# Antibody variants against the CSD domain of human calcium-regulated heat-stable protein 1

The target was the CSD domain of human calcium-regulated heat-stable protein 1.

Target sequence: VYKGVCKCFCRSKGHGFITPADGGPDIFLHISDVEGEYVPVEGDEVTYKMCSIPPKNEKLQAVEVVIT

Starting antibody Fv, with heavy and light chains each numbered sequentially: VH: QVELVQSGAEVKKPGESLKISCKGSGYIYPSLSTGWVRQAPGKGLEWMGEILLYDDIIEYSPSFQGQVTISADKSISTAYLQWSSLKASDTAMYYCARLDYAAKAIDYWGQGTLVTVSS VL: DIALTQPASVSGSPGQSITISCTGTSSDPRREFGFSWYQQHPGKAPKLMIYENSYRASGVSNRFSGSKSGNTASLTISGLQAEDEADYYCSSLDFSEDALVFGGGTKLTVL

Predicted structure:
């Protein structure tokens, strides 16, 4: 489980990015991977797990995202 | 090696309709979209808009809103760009592109479809 | 809303290193830019070289490197070769317009 902050979220596209607490590149998040009914907003603290993006598995996205 | 294969070059007259295609664009994943890029002769690259197939969302760049229609057929992994009434100023090379939001960049490009509109 | 500015042309001799710049401007002064770079040979589709400022795309020679300082991205090509002669475009994702934005392009000539 990782921690980060919602950097931005685009409601019209249903996706956004997380700034990881431990540094490194932004992590992609999609609304379908957010637990519960809340739409993330800039500044929300989140926890998440990471999943490789097929088929190359070179990039990561957030899954099981929880707004804390 | 190109994974996106576009339909062939087109020569049209003003006022005619046109629909061009991009096969291989139907890979469905939340971070991937299929977009279209225009390059007028001797000019730079312009983002026209995209389709996010996972969400069934179509978004247009403001300059192209109302000027073209973006669509897709998921069953044959194909995206489309269409004009209802071509203008001479639509003469350009049109590329389909896979935008990878995880990289915030286009990772694959089609070979391009040259559209020539002249009387 | 963002705009990306590149020089119209740069040139270098075989074996030299050259740098192509790309400066982002935005109506939001807090805007942080993430840059990508594309190479386009005449008559060919563009090819992704660099994403997220400095990550090399798969299969791209380590002679190509990217960096960012403030709102200015740099693409550096070391050991310049004739086949590097091409147009180079920087790009950035504009979250406020939900669109990818390209610079005007830079023609690299290898003399």
């Amino acid at each position: 489980v990782y921690k980060g902050v919602c950097k931005c979220f685009c409601r019209s596209k249903g996706h956004g990015f997380i700034t990881p607490a431990d540094g490194g590149p932004d992590i992609f998040l999609h609304i379908s991977d957010v637990e519960g009914e809340y739409v993330p907003v800039e500044g929300d603290e989140v926890t998440y797990k990471m999943c490789s993006i097929p088929p190359k598995n070179e990039k990561l996205q957030a899954v099981e995202v929880v707004i804390t | 090696q190109v994974e996106l294969v576009q339909s062939g070059a087109e020569v049209k007259k003003p006022g005619e309709s046109l629909k061009i295609s991009c096969k291989g664009s139907g890979y469905i994943y939340p971070s991937l979209s299929t977009g279209w890029v225009r390059q007028a002769p001797g000019k730079g690259l312009e983002w026209m808009g995209e389709i996010l197939l996972y969400d069934d969302i179509i978004e247009y760049s403001p300059s192209f809103q109302g000027q073209v229609t973006i669509s897709a057929d998921k069953s044959i992994s194909t995206a489309y760009l269409q004009w209802s009434s071509l203008k001479a100023s639509d003469t350009a090379m049109y590329y389909c592109a896979r935008l990878d939001y995880a990289a915030k960049a286009i990772d694959y490009w089609g070979q391009g479809t040259l559209v020539t509109v002249s009387s | 809303d963002i705009a990306l500015t590149q020089p119209a042309s740069v040139s270098g001799s075989p074996g030299q290193s050259i740098t192509i710049s790309c400066t982002g401007t935005s109506s939001d002064p807090r805007r942080e830019f993430g840059f990508s770079w594309y190479q386009q040979h005449p008559g060919k589709a563009p090819k992704l070289m660099i994403y997220e400022n400095s990550y090399r795309a798969s299969g791209v020679s380590n002679r190509f490197s990217g960096s960012k300082s403030g709102n200015t991205a740099s693409l550096t090509i070391s050991g310049l070769q004739a086949e590097d002669e091409a147009d180079y475009y920087c790009s950035s994702l504009d979250f406020s317009e939900d669109a990818l934005v390209f610079g005007g392009g830079t023609k690299l000539t290898v003399l």

All structures and binding effects described here were predicted by computation, and none was measured.

## Mutant 1

The edits were heavy P30T and light F95E. The proline had rested against target F28 and H30, the phenylalanine against target C8 and F17. Predicted affinity decreased relative to the starting design, which remained the incumbent.

Light E95 formed a salt bridge with target K7 but lay near the like-charged D26. Heavy T30 traded target F28 for a hydrogen bond to Q61. The new polar contacts may not have repaid the lost packing.

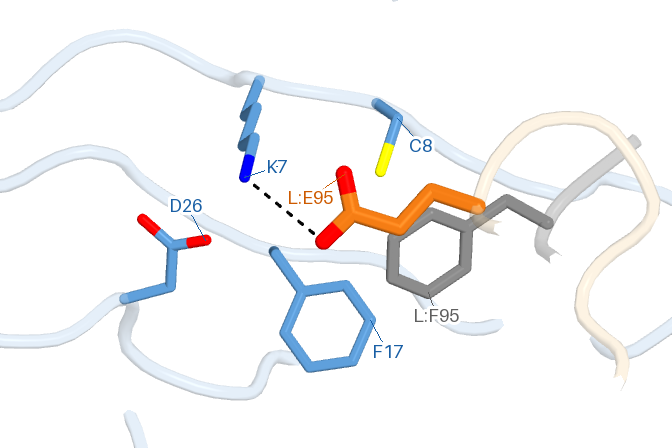
Light F95E beside target K7, C8, F17 and D26, with the old side chain gray, the new one orange and the target blue. These views use one predicted model apiece and draw its polar contacts as dashes; the text follows the consensus of the predictions, so the two can differ.

## Mutant 2

Heavy Y29S replaced a ring lying against target I53, P54 and Q61, and heavy D100N neutralized a salt-bridge partner of target K59. Light A99G changed a residue without stable contact. The mutant ranked worse.

Heavy S29 and N100 only grazed the target. Losing packing and charge pairing together was a plausible cause.

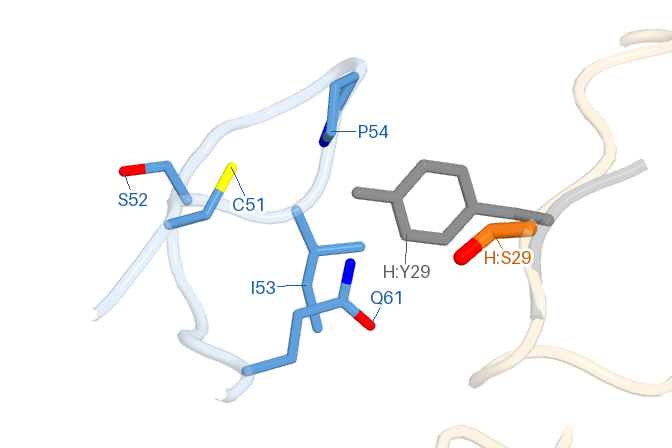
Heavy Y29S near target I53, P54 and Q61.

## Mutant 3

Heavy A103E, at an alanine that had brushed target K59, was paired with light F95E, at the ring touching target C8 and F17. Computed binding went up, and this mutant became the incumbent.

Heavy E103 took over the salt bridge to target K59 from heavy D100, while light E95 paired with target K7. Acids suited these lysines, although neither edit was tested alone. Since mutant 1 shared the light edit, the heavy edits accounted for their different outcomes.

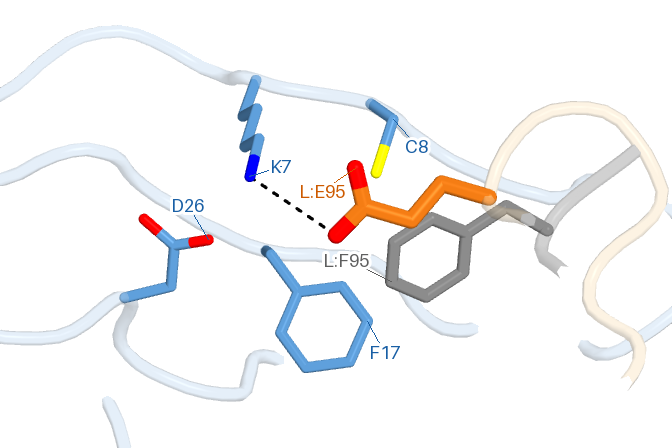
Light F95E among target K7, C8, F17 and D26.

## Mutant 4

Heavy P30T altered the contact with target F28 and H30, while light G34T and E97G changed residues with no lasting partner. Predicted affinity was lower than the incumbent's.

Heavy T30 held only target H30, light G97 skimmed target K13, and heavy E103 lost its bridge to target K59. The heavy-chain losses may have mattered together.

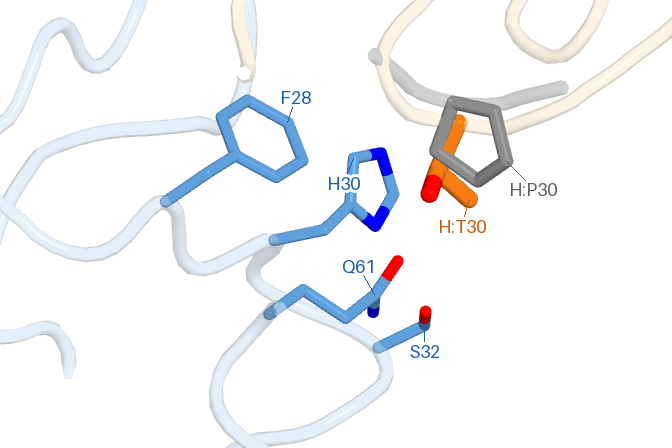
Heavy P30T near target F28, H30 and Q61.

## Mutant 5

Heavy Y101H and K104I both fell in CDR-H3. The tyrosine had hydrogen-bonded to target K13 and nestled against H15, F17 and F28; the lysine had touched target F17 and paired with D26. The result was a poorer predicted binder.

Heavy H101 reached only target H15, and heavy I104 only target F17. The smaller ring probably covered the aromatic patch less well, and isoleucine offered the target's aspartate no polar partner.

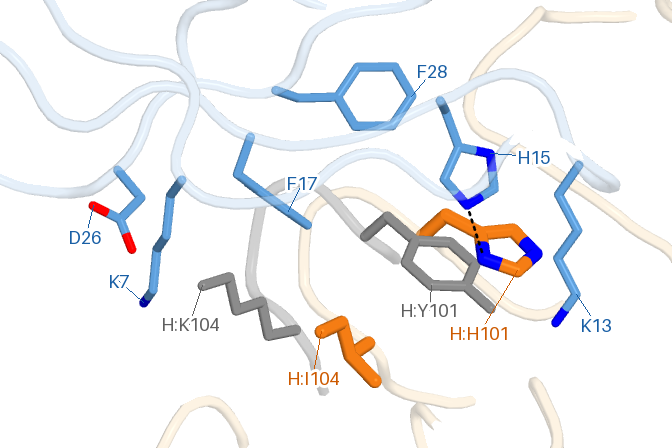
Heavy Y101H and K104I with target H15, F17, D26 and F28.

## Mutant 6

Heavy Y29S removed the ring beside target I53, P54 and Q61. Light D98N neutralized an acid touching target C10, K13 and H15, and light R30G changed a noncontacting residue. Predicted affinity was essentially unchanged.

Heavy S29 kept little contact. Light N98 lost the salt bridge to target K13 but retained the backbone hydrogen bond. New bridges from heavy E103 and D107 to target K56 may have compensated.

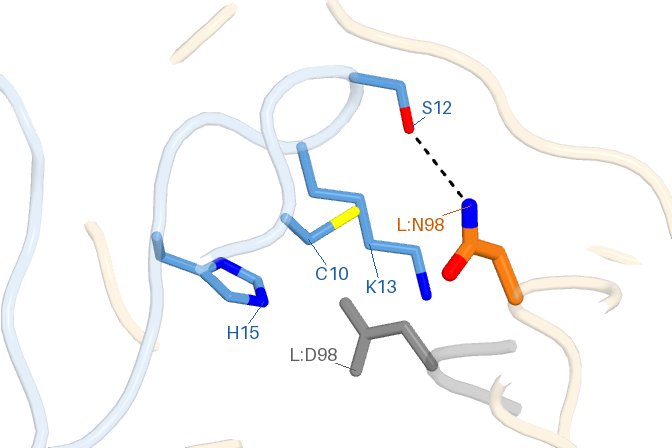
Light D98N beside target C10, S12, K13 and H15.

## Mutant 7

Heavy P30T, at the proline against target F28 and H30, came with heavy D100E, which lengthened an acid now lacking a stable partner. Computed binding went down sharply.

The antibody could not be placed reliably on the target, so no contacts explained the drop.

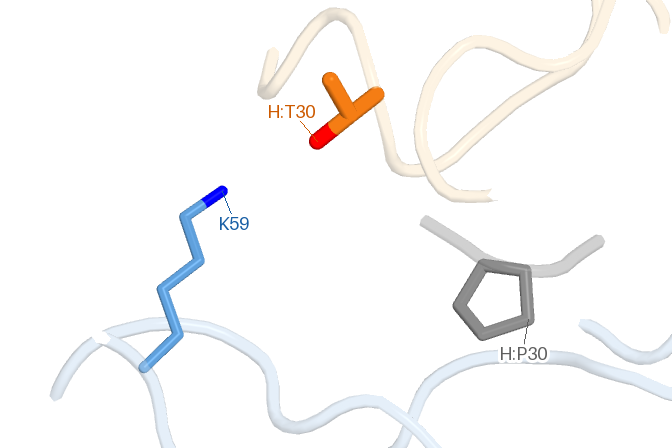
Heavy P30T, with target K59 drawn and the old binder overlaid on the new pose.

## Mutant 8

Heavy P30L replaced the same proline beside target F28 and H30, and heavy E50G removed an acid paired with target K13. Predicted affinity decreased.

Heavy L30 preserved both ring contacts, whereas heavy G50 made no stable contact. The missing salt bridge was a likely cost, although heavy E59 formed a substitute, and heavy Y54 and D55 also lost packing against target H30.

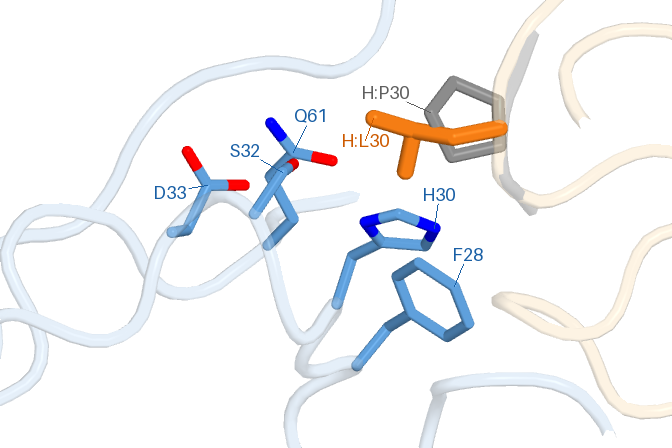
Heavy P30L near target F28, H30 and S32.

## Mutant 9

The edits were heavy Y27M, Y29L and I57S. Heavy Y27 had covered target P54 and P55 and hydrogen-bonded to the P54 backbone. Heavy Y29 had touched target I53, P54 and Q61, and heavy I57 had lain along target K13. The mutant ranked far worse.

Heavy M27 and L29 retained only target P54, and heavy S57 made glancing contacts. Weakening two separate patches at once probably explained the large loss.

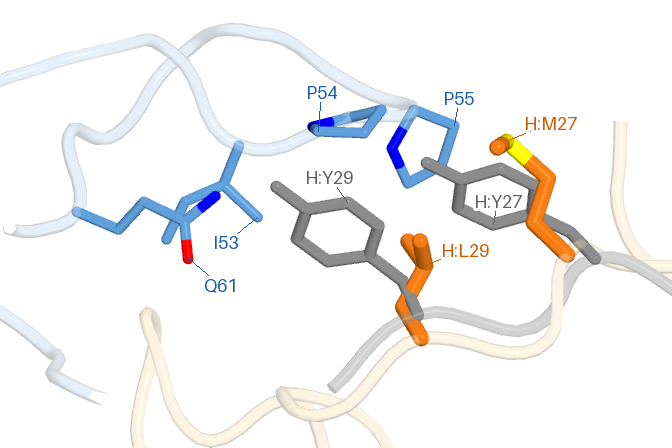
Heavy Y29L and Y27M with target I53, P54, P55 and Q61.

## Mutant 10

Heavy Y27L, Y54K and Y101F replaced tyrosines that had touched, respectively, target P54 and P55, target H30, and target K13 with the aromatic patch. The mutant ranked about level with the incumbent, which was retained.

Heavy L27 and K54 had no lasting contacts, while heavy F101 still met target H15 and F28. Keeping a large ring may have helped, but the contacts did not explain why the losses cost so little.

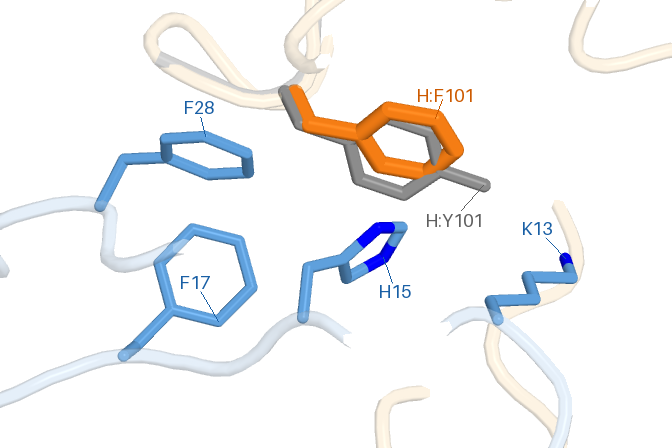
Heavy Y101F among target K13, H15, F17 and F28.

## Mutant 11

Heavy Y29S, facing target I53, P54 and Q61, and light D98N, facing target C10, K13 and H15, were joined by light G34S at a noncontacting site. Predicted affinity was probably lower.

Heavy S29 merely brushed target I53, and light N98 lacked the bridge to target K13. Target K56 gained heavy E103 as a partner but, unlike in mutant 6, not heavy D107, so compensation may have been weaker.

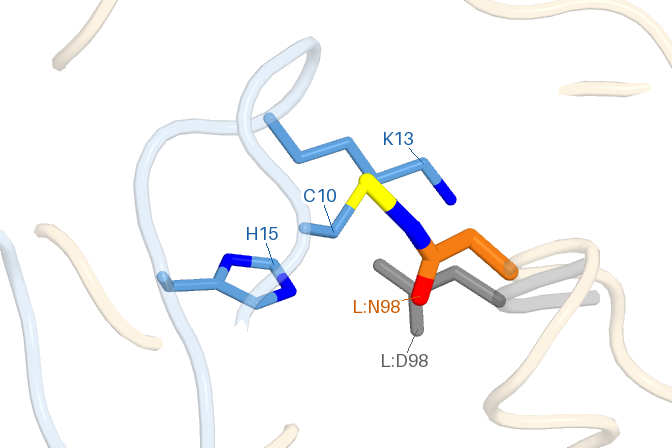
Light D98N near target C10, K13 and H15.

## Mutant 12

Heavy E50Y and I57W enlarged two neighbors of target K13, and light E95R reversed the charge paired with target K7. This was a much poorer predicted binder.

No dependable binding geometry emerged. Crowding around one lysine and repulsion from the other were possible causes, on chemical grounds alone.

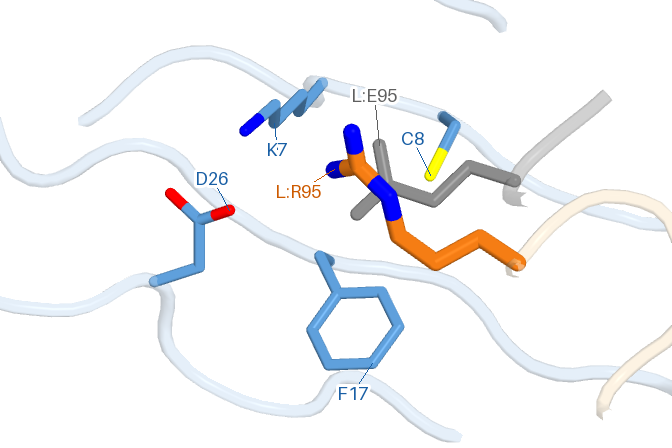
Light E95R with target K7, C8, F17 and D26.

## Mutant 13

Heavy Y29L changed the ring against target I53, P54 and Q61. Heavy S31E put a charge where serine had touched target F28, and heavy K104V replaced a partner of target F17 and D26. Predicted affinity decreased greatly.

The modelled complex was too uncertain to interpret. An acid beside a hydrophobic ring and a valine unable to pair with aspartate could both have contributed.

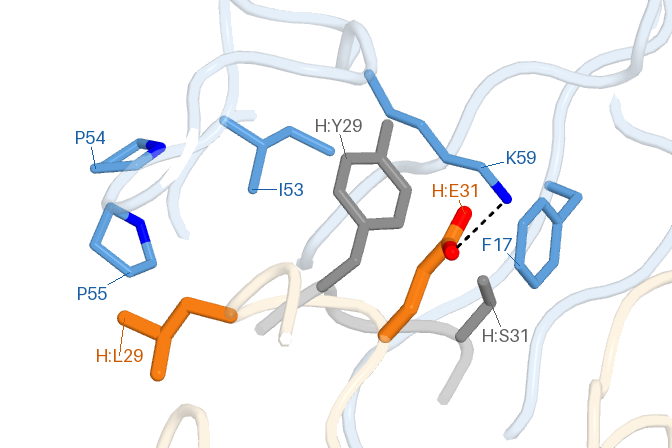
Heavy Y29L and S31E, with target F17, I53, P54 and P55 drawn and the old binder overlaid on the new pose.

## Mutant 14

Heavy Y27V shortened the residue covering target P54 and P55, and heavy K104R exchanged the base touching target F17 and D26. Computed binding went down.

Heavy V27 scarcely reached target P55. Heavy R104 kept target F17 but lost the bridge to D26, suggesting that geometry mattered there beyond charge. Either edit could have been responsible.

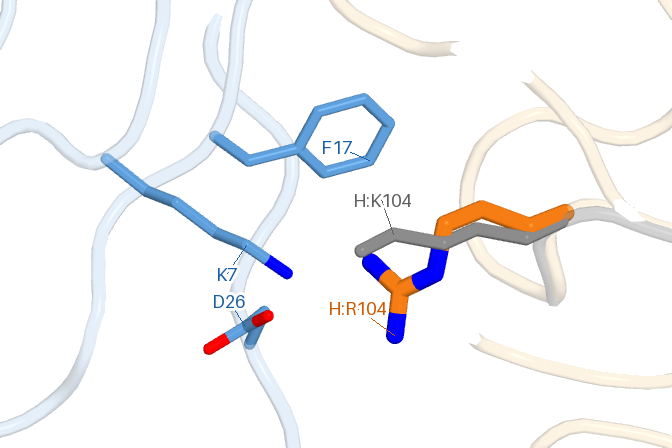
Heavy K104R beside target K7, F17 and D26.

## Mutant 15

Heavy Y29S, P30T and D100E were combined. The tyrosine had touched target I53, P54 and Q61, the proline target F28 and H30, and the aspartate nothing consistently. Predicted affinity increased, and all three edits entered the incumbent.

Heavy S29 had no stable contact, heavy T30 met target H30, and heavy E100 grazed target I53, which hardly explained the gain. Only heavy Y29S separated this design from mutant 7, so serine was favorable in this background, perhaps because it gave the altered loop room to settle.

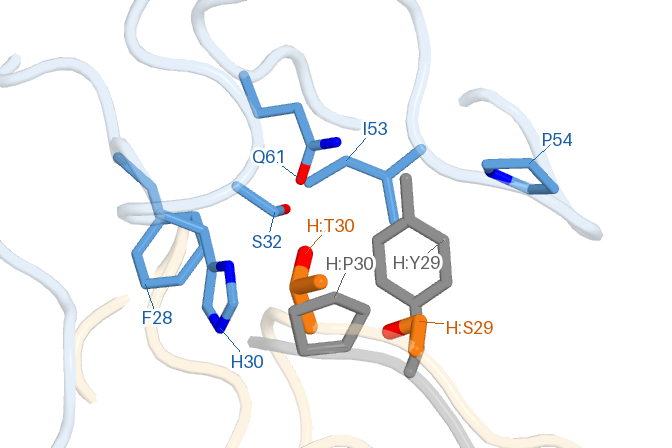
Heavy P30T and Y29S near target F28, H30, I53 and Q61.

## Mutant 16

Heavy Y27M replaced the ring on target P54 and P55, while heavy T30Q and Y54S changed two neighbors of target H30. The mutant ranked slightly worse.

Heavy Q30 hydrogen-bonded to target H30 and S32, but heavy S54 lost contact. Heavy M27 shifted to target P55 and K56 without the backbone hydrogen bond. The glutamine's bonds may have partly offset the loss of two rings.

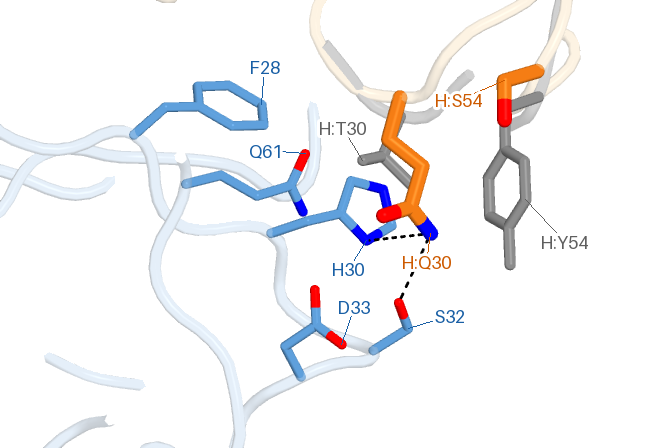
Heavy T30Q and Y54S with target F28, H30 and S32.

## Mutant 17

Heavy K104Q neutralized a lysine that had touched target F17 and bridged to D26 while lying near K7. Light E95F restored a ring in place of the acid paired with target K7 and close to D26. Light R30G changed a noncontacting residue. Predicted affinity was slightly higher, giving a new incumbent.

Heavy Q104 kept target F17 and hydrogen-bonded to D26, light F95 lay against target C8, F9 and C10, and light R31 gained a bridge to target E42. Relief of two repulsions, with the new contacts, may have outweighed the surrendered salt bridges.

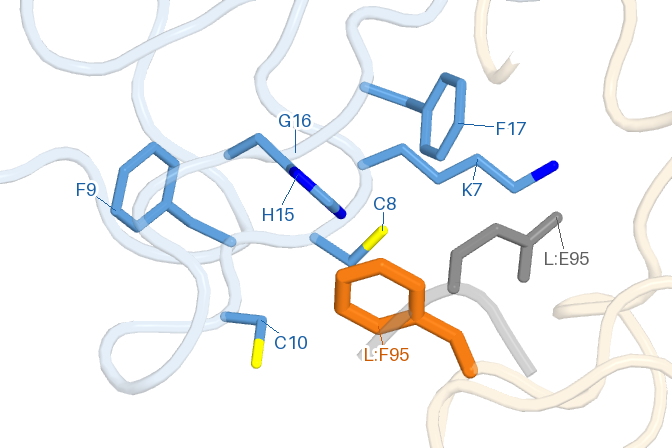
Light E95F beside target K7, C8, F9, C10 and F17.

## The final design and what the target favored

Mutant 17 was the best overall and ranked far better than the start. It carried heavy Y29S, P30T, D100E, A103E and K104Q, plus light R30G.

Final sequence: VH: QVELVQSGAEVKKPGESLKISCKGSGYISTSLSTGWVRQAPGKGLEWMGEILLYDDIIEYSPSFQGQVTISADKSISTAYLQWSSLKASDTAMYYCARLEYAEQAIDYWGQGTLVTVSS VL: DIALTQPASVSGSPGQSITISCTGTSSDPGREFGFSWYQQHPGKAPKLMIYENSYRASGVSNRFSGSKSGNTASLTISGLQAEDEADYYCSSLDFSEDALVFGGGTKLTVL

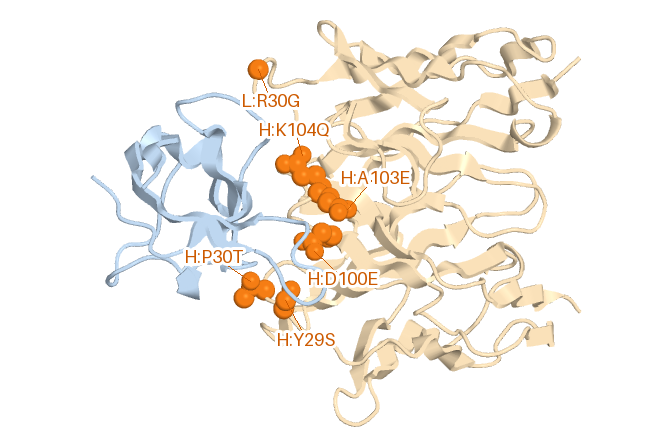
The final complex, with the target pale blue, the binder pale orange and side chains differing from the start as orange spheres.

The predictions favored aromatic packing flanked by acids. A large ring at heavy 101 covered target H15, F17 and F28, heavy Y27 lay on target P54 and P55, and heavy T30, Y54 and D55 surrounded target H30. Heavy E50 and light D98 paired with target K13, and heavy E103 with target K59. Where target K7 and D26 presented opposite charges, neutral heavy Q104 with aromatic light F95 was marginally preferred. Small heavy S29 was favored alongside heavy T30 and E100, but showed no general advantage.

The predictions disfavored combinations that removed or enlarged the side chains at heavy 50 and 57, or placed arginine at light 95, an acid at heavy 31 or an aliphatic residue at heavy 104. Replacing heavy Y27 usually accompanied a decline. Because every mutant carried several edits, these preferences applied more firmly to combinations than to single residues.